Q: A tyrosine sits in a loop beside the helices of this site on DnaA, the chromosomal replication initiator from Sphingopyxis. The target sequence is: MTASPLDPRQLARDADAPLAVVRFLFAAAEDDPTLVRLIRGGALDQETVKLRRAIILVSKLHAYASLPQIGRALNRDHSSIQRSLNEAIQMLVEDASFRALCRQIVQTCARFRSAA

The starting 63-residue minibinder is: MEEEERRREEEEEEEREAKQEKEYRKLIKAGEKRFAKSSSAEEREKKLSKFKKALEELALLFQ

Predicted starting complex, target first:
């Protein structure tokens, strides 16, 4: 039996988090449940931190989510989300690869709007 | 009867738009705070302009 990856709808229900934020999380993780768990965990490596920052930024922009809502999706308190958002704002200006990551996440999720 | 349903739908849409605008304003204010410590007003304005442009590009991709 193939173990199902984490289901975005189930995670959103379990965490009491907006489905749109959770879909950005799965897009950033490329639907890899191991990476979803890593992002929601305590990993501090540069790439995982970058993924969290991108998820937070696009969730503010396109899900119109509050910091507590995003925090429930990422298993983090809202003060941690605020700090990451501040860093994401800086990176969006300074870092082309971060802008590209944000674009990739947004493009992946835009396809779900057309499939309605 | 249908007029009440349409008014309810209009109220719901207005609430969604107000929330969207509120959250966007919060994001812009966060950018303003982040760049307030820039060495000059010119540098601050340049960073804010680049930030807003990047946000618009991301918004267009989602549309």
């Amino acid at each position: 039996m193939t173990a199902s990856p984490l289901d975005p709808r189930q995670l959103a229900r379990d965490a009491d988090a907006p489905l749109a934020v959770v879909r950005f999380l799965f897009a950033a993780a490329e639907d890899d449940p191991t990476l979803v768990r890593l992002i929601r965990g305590g990993a501090l490596d540069q790439e995982t931190v970058k993924l969290r920052r991108a998820i937070i930024l696009v969730s503010k922009l396109h899900a119109y989510a509050s910091l507590p809502q995003i925090g429930r999706a990422l298993n983090r308190d809202h003060s941690s989300i605020q700090r990451s958002l501040n860093e994401a704002i800086q990176m969006l200006v300074e870092d082309a690869s971060f802008r590209a990551l944000c674009r990739q996440i947004v493009q992946t999720c835009a396809r779900f709007r057309s499939a309605a | 009867m249908e007029e009440e349903e349409r008014r309810r739908e209009e109220e719901e849409e207005e609430e969604r738009e107000a929330k969207q605008e509120k959250e966007y304003r919060k994001l812009i204010k966060a950018g303003e705070k982040r760049f307030a410590k820039s060495s000059s007003a010119e540098e601050r304005e340049k960073k804010l302009s680049k930030f807003k442009k990047a946000l618009e590009e991301l918004a267009l991709l989602f549309q």

How do they meet?

A: The binder's first helix runs from that tyrosine, the target's Tyr64, past its Lys60 and Leu61 to its Ile89. The second helix returns over the target's Val93 and Leu92 and ends in a short tail. All structures and binding effects here are computed predictions, not measurements.

Q: Does changing the binder's alanine 54 to isoleucine and leucine 61 to phenylalanine hurt binding?

A: No, predicted binding is essentially unchanged, so the start remains the reference, the best design so far. Ile54 adds the target's Arg99, while Phe61 in the tail meets the same target residues as leucine, Arg103 and Gln107.

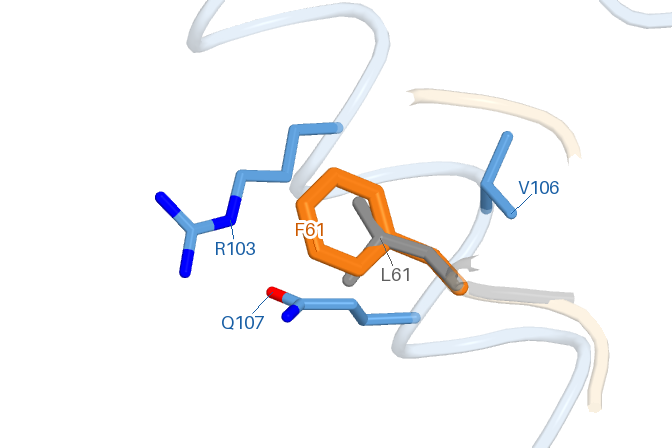
Leucine 61 to phenylalanine, old side chain gray and new orange, with the target's Arg103, Val106 and Gln107 in blue. Each close-up shows one of several predicted models, with close polar atoms joined by dashes; the discussion ignores those that don't recur across predictions.

Q: What verdict would you give arginine 34 to tyrosine?

A: Unfavourable; predicted binding goes down. This first-helix position keeps its hydrogen bond to the target's Gln90, but gives up a salt bridge with Glu87 and contact with Asn86 and Ile89.

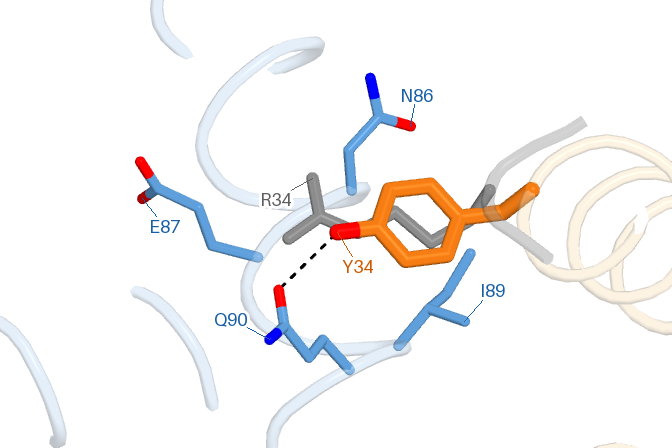
Arginine 34 to tyrosine, beside the target's Glu87, Ile89 and Gln90.

Q: Is glutamine 20 to arginine tolerated without loss of affinity?

A: Yes, with modelled affinity unchanged. Both side chains lie against the target's Tyr64, and arginine's added hydrogen bond to it brings no evident benefit.

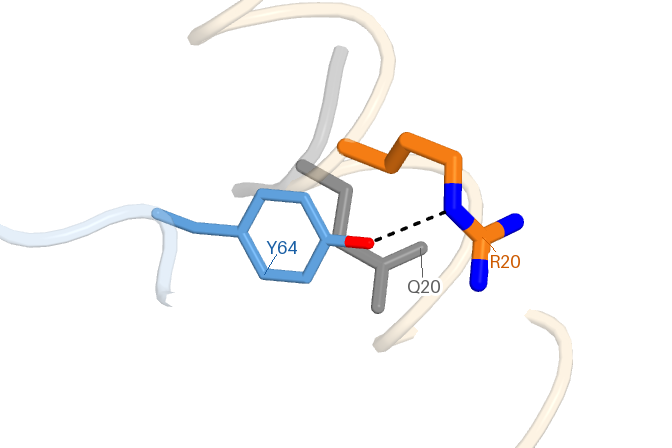
Glutamine 20 to arginine, beside the target's Tyr64.

Q: Were the binder to carry glutamate 23 to valine and leucine 27 to tryptophan, how would it fare?

A: It is predicted to do worse than the reference. Trp27 reaches further, to the target's Leu57, Leu85 and Ile89, but Val23 cannot keep the salt bridge to the target's Lys60. Either the missing charge or the bulky ring could be responsible.

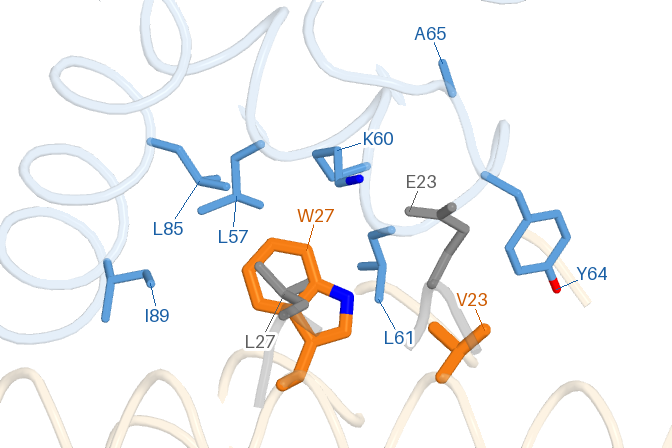
Leucine 27 to tryptophan and glutamate 23 to valine, near the target's Lys60, Leu61 and Tyr64.

Q: Do alanine 30 to leucine and phenylalanine 62 to proline hurt binding?

A: No, they are predicted to help, and this variant becomes the reference. Where alanine only grazes the target's Ile89, Leu30 rests on both it and Leu85. In the tail, Pro62 surrenders phenylalanine's broad contact, including the target's Phe24 and His62. Better hydrophobic cover by Leu30 may outweigh that loss, or proline may usefully stiffen the tail; the pair leaves this open.

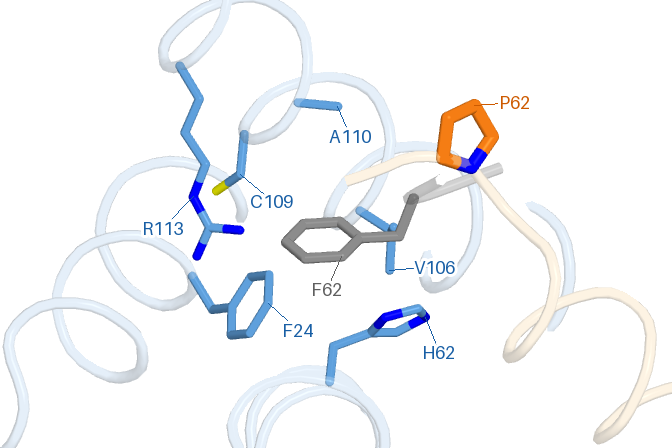
Phenylalanine 62 to proline, near the target's Phe24, His62, Val106 and Ala110.

Q: What is your verdict on phenylalanine 35 to threonine with lysine 50 to leucine?

A: Unfavourable; computed binding falls. Phe35 spans the target's Ile89, Gln90 and Val93, whereas the small threonine finds no lasting contact. Leu50 also loses lysine's hydrogen bond to the backbone of that Val93, so both helices give something up there.

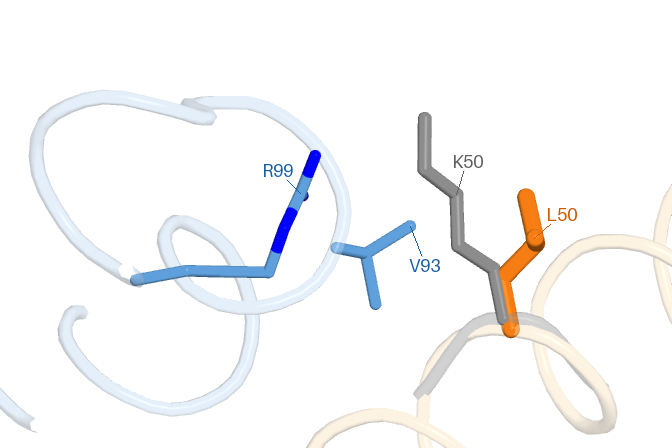
Lysine 50 to leucine, beside the target's Val93 and Arg99.

Q: Are phenylalanine 35 to methionine and phenylalanine 51 to tryptophan tolerated?

A: No, predicted affinity drops. Trp51 keeps the target's Ile89, Leu92 and Val93, but Met35 only brushes the surface, and the binder's Arg34 loses its salt bridge and hydrogen bond. The new shapes may unsettle this cluster.

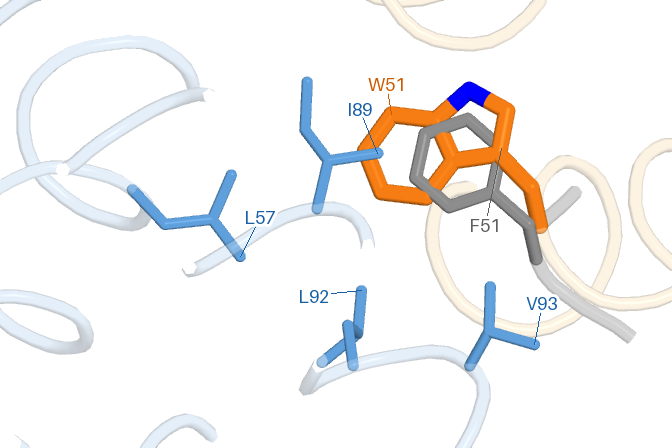
Phenylalanine 51 to tryptophan, near the target's Ile89, Leu92 and Val93.

Q: How would the binder fare with lysine 47 to arginine and alanine 59 to glycine?

A: On par with the reference, by prediction. Position 47 eases away from the target's Val93, and position 59 from the target's Leu61, suggesting that neither second-helix contact is critical.

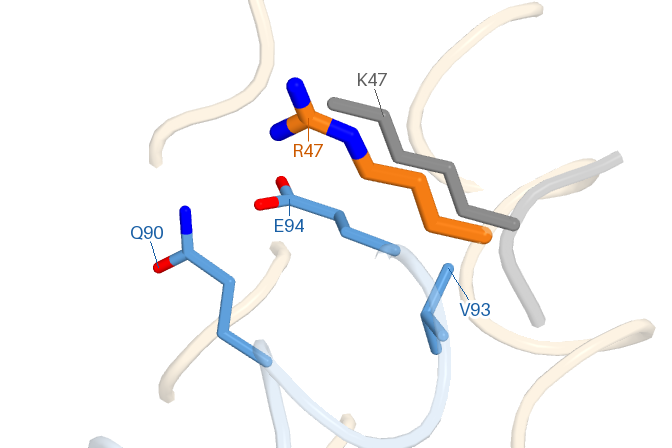
Lysine 47 to arginine, near the target's Gln90, Val93 and Glu94.

Q: Do leucine 30 to methionine and leucine 58 to valine hurt binding?

A: Yes, they hurt modelled binding. Met30 retains leucine's partners and adds the target's Asn86, but the shorter Val58 no longer reaches the target's Leu92 or Arg103. That lost reach is a plausible cause, though not an isolated one.

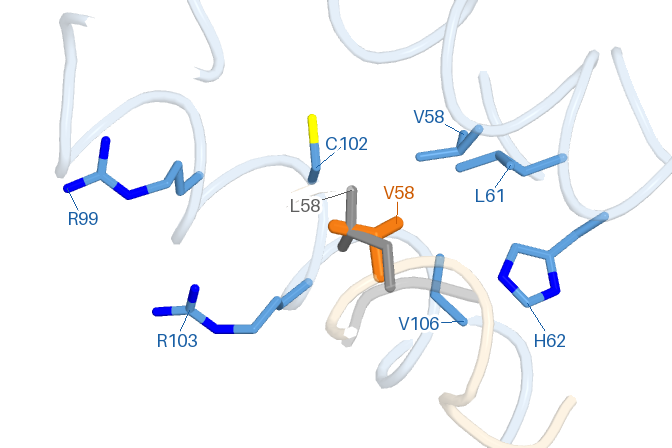
Leucine 58 to valine, near the target's Leu61, His62, Cys102 and Arg103.

Q: How do you judge lysine 50 to leucine with alanine 54 to valine?

A: Neutral; predicted binding is flat. Leu50 touches the target's Val93 without the hydrogen bond, and Val54 adds the target's Arg99. This hints that losing Phe35 matters more in the earlier Leu50 variant, unless Val54 compensates here.

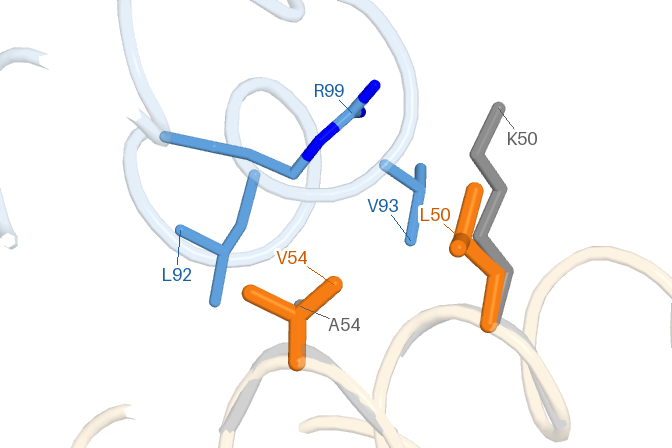
Lysine 50 to leucine and alanine 54 to valine, beside the target's Leu92, Val93 and Arg99.

Q: Can the binder take lysine 19 to valine and phenylalanine 35 to valine without losing affinity?

A: No, affinity is expected to fall. Val19 lets go of the target's Tyr64, and Val35 holds only the target's Val93. The binder's Arg34 again loses its salt bridge, although the threonine variant shows that replacing Phe35 need not break it.

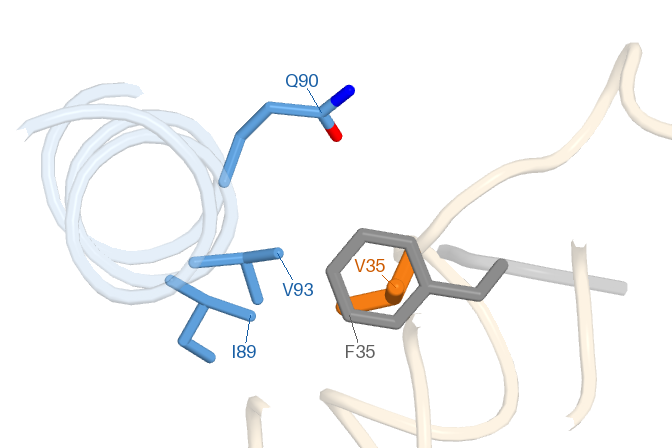
Phenylalanine 35 to valine, beside the target's Ile89, Gln90 and Val93.

Q: Were the binder to carry arginine 16 to histidine, how would it compare?

A: It is predicted to match the reference, which stays as it is. Histidine settles against the target's Tyr64, which arginine only skims, but the closer contact makes no clear difference.

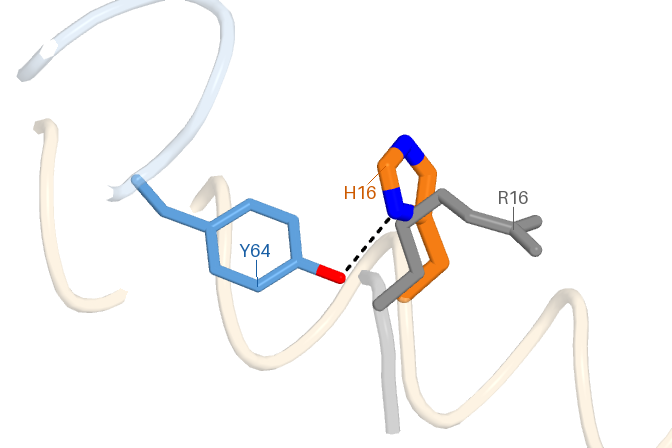
Arginine 16 to histidine, beside the target's Tyr64.

Q: Does glutamate 9 to arginine hurt binding?

A: No, computed binding is essentially unchanged. Neither side chain has a stable target contact this early in the first helix, which probably explains why reversing the charge matters so little.

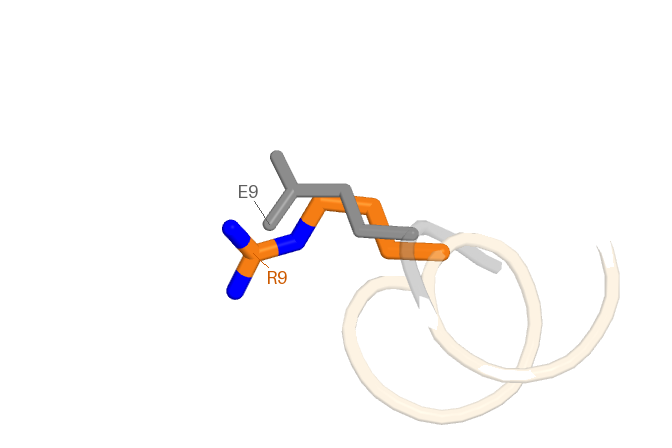
Glutamate 9 to arginine, with no target residue close enough to draw.

Q: What verdict would you give glutamine 20 to valine?

A: Favourable; predicted binding goes up, and Val20 joins the reference. Glutamine meets only the target's Tyr64, while valine also fits against its Leu61 and His62. The binder's Glu23 gains that leucine too. Since arginine here changes little, the spot seems to prefer a compact, nonpolar side chain to a long, polar one.

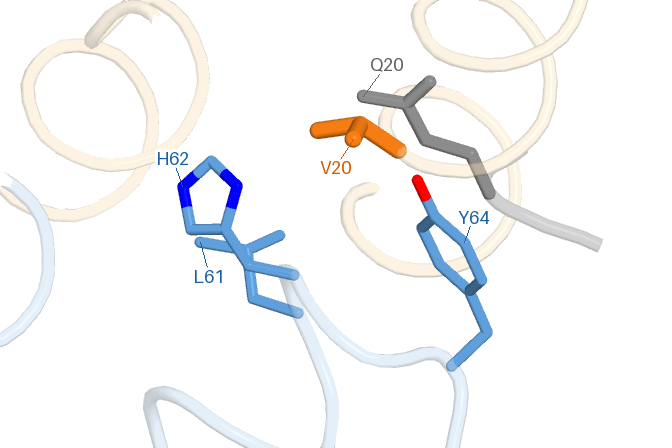
Glutamine 20 to valine, beside the target's Leu61, His62 and Tyr64.

Q: Are lysine 19 to leucine and alanine 54 to isoleucine tolerated?

A: No, modelled affinity declines. Leu19 keeps the target's Tyr64 and Ile54 adds its Arg99, so their own contacts do not explain the result. The cost may be indirect, as the binder's Val20 loses the target's Leu61 and His62.

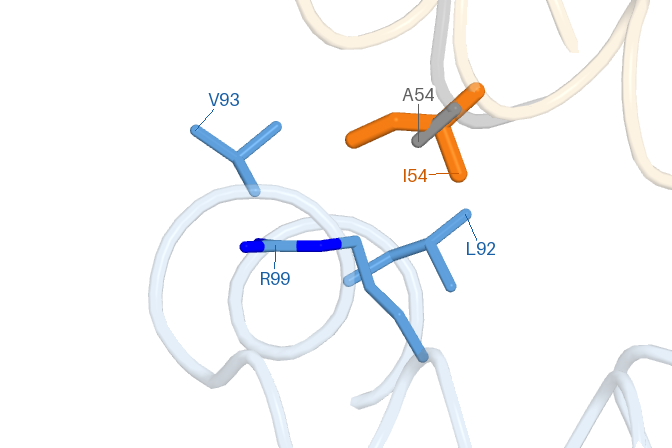
Alanine 54 to isoleucine, near the target's Leu92, Val93 and Arg99.

Q: How would a variant with glutamine 63 to leucine fare?

A: The prediction puts it level with the reference. At the tail's tip, leucine keeps the target's His62 and a backbone hydrogen bond to Arg113, and adds Phe24, Cys109 and Ala110, without apparent reward.

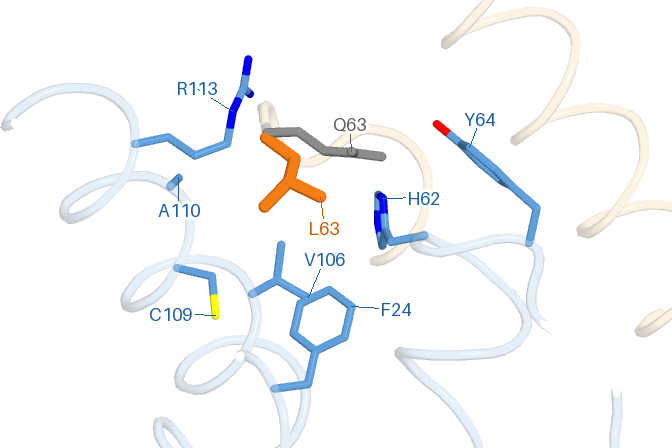
Glutamine 63 to leucine, near the target's Phe24, His62, Cys109 and Ala110.

Q: Does arginine 34 to histidine hurt binding?

A: No, predicted binding holds steady. Histidine loses the salt bridge to the target's Glu87 but keeps Ile89 and the hydrogen bond to Gln90, so the bridge looks dispensable here. Tyrosine loses both the bridge and Ile89, which may explain its poorer showing, albeit on an earlier reference.

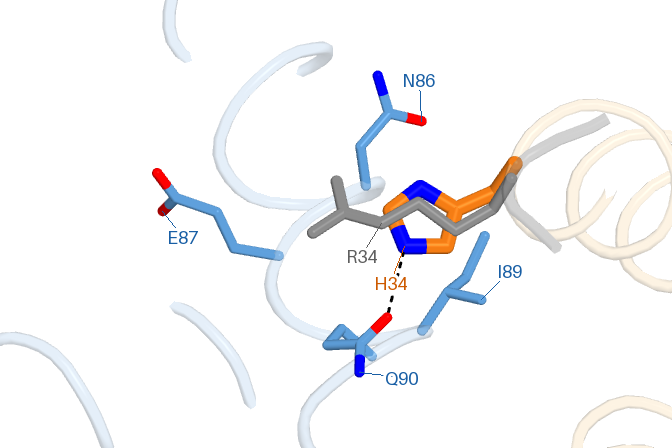
Arginine 34 to histidine, beside the target's Glu87, Ile89 and Gln90.

Q: What is the verdict on lysine 47 to leucine with glutamine 63 to leucine?

A: Neutral; computed binding is flat. Leu63 repeats its wider contacts, and Leu47 makes only glancing contact with the target's Val93. As Leu63 alone is neutral, Lys47 appears to contribute little.

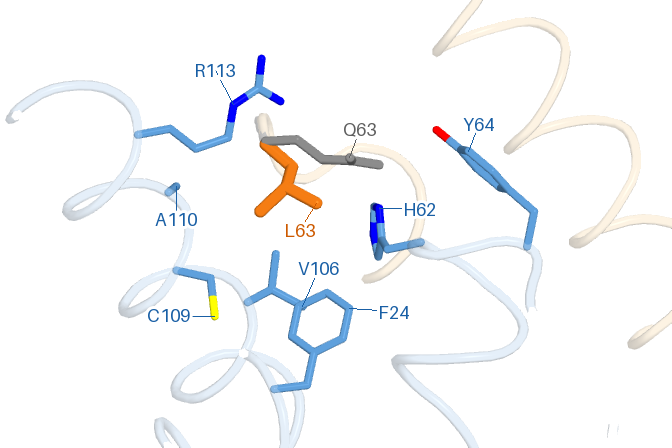
Glutamine 63 to leucine, near the target's Phe24, His62 and Arg113.

Q: Are glutamate 13 to tyrosine and arginine 16 to histidine tolerated without loss of affinity?

A: Yes, and predicted affinity even improves, so both enter the reference. Tyr13 reaches the target's Phe112 and Ala115, where glutamate has no steady partner. His16 hydrogen-bonds to the target's Tyr64, lies against it and Phe112, and removes a positive charge near Arg113. The rings plausibly form an aromatic cluster with these target loops. His16 alone is neutral on an earlier reference, so the gain may need Tyr13 or the two together.

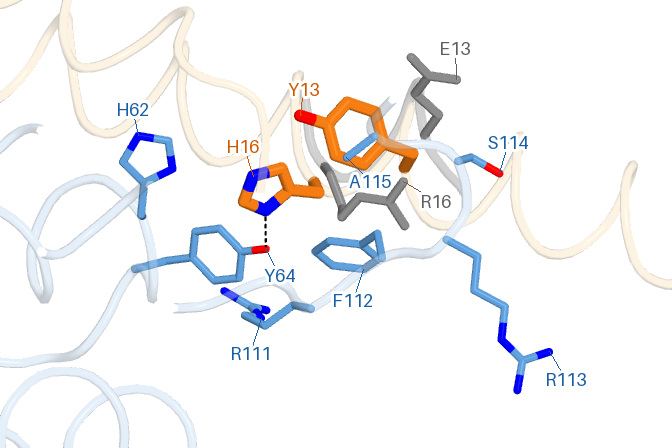
Arginine 16 to histidine and glutamate 13 to tyrosine, near the target's Tyr64, Phe112, Arg113 and Ala115.

Q: Which design comes out best overall?

A: That variant, which carries Tyr13, His16, Val20, Leu30 and Pro62. It is predicted to bind far better than the start, with a confidently modelled interface. Its sequence is: MEEEERRREEEEYEEHEAKVEKEYRKLIKLGEKRFAKSSSAEEREKKLSKFKKALEELALLPQ

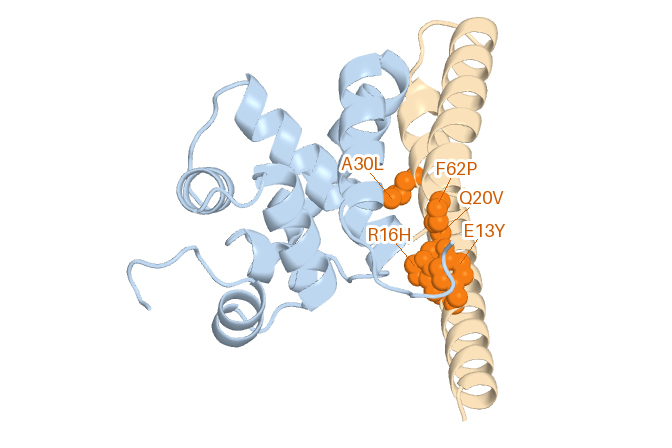
The whole final complex, with the target pale blue, the binder pale orange and side chains that differ from the start as orange spheres.

Q: What does this target want from a binder?

A: Around the target's Tyr64, the predictions favour a compact hydrophobic residue at binder position 20, the only gain traced to a single substitution. They also favour rings at binder positions 13 and 16 together, facing the target's Phe112, and leucine at 30 paired with proline at 62.

Over the target's Ile89, Leu92 and Val93, they favour keeping the binder's Phe35 and Phe51, with arginine or histidine at 34 rather than tyrosine. Every variant that replaces Phe35 fares worse, though each has a second substitution. With the same caution, they favour keeping the binder's Lys19, its Glu23 opposite the target's Lys60, and its leucines at 27 and 58, avoiding more bulk at the former or less reach at the latter.

Extra contact alone is not enough, since larger side chains at binder position 54 and leucine at 63 touch more of the target without a predicted gain. The predictions favour a closer fit along the first helix that leaves the existing hydrophobic core of the interface intact.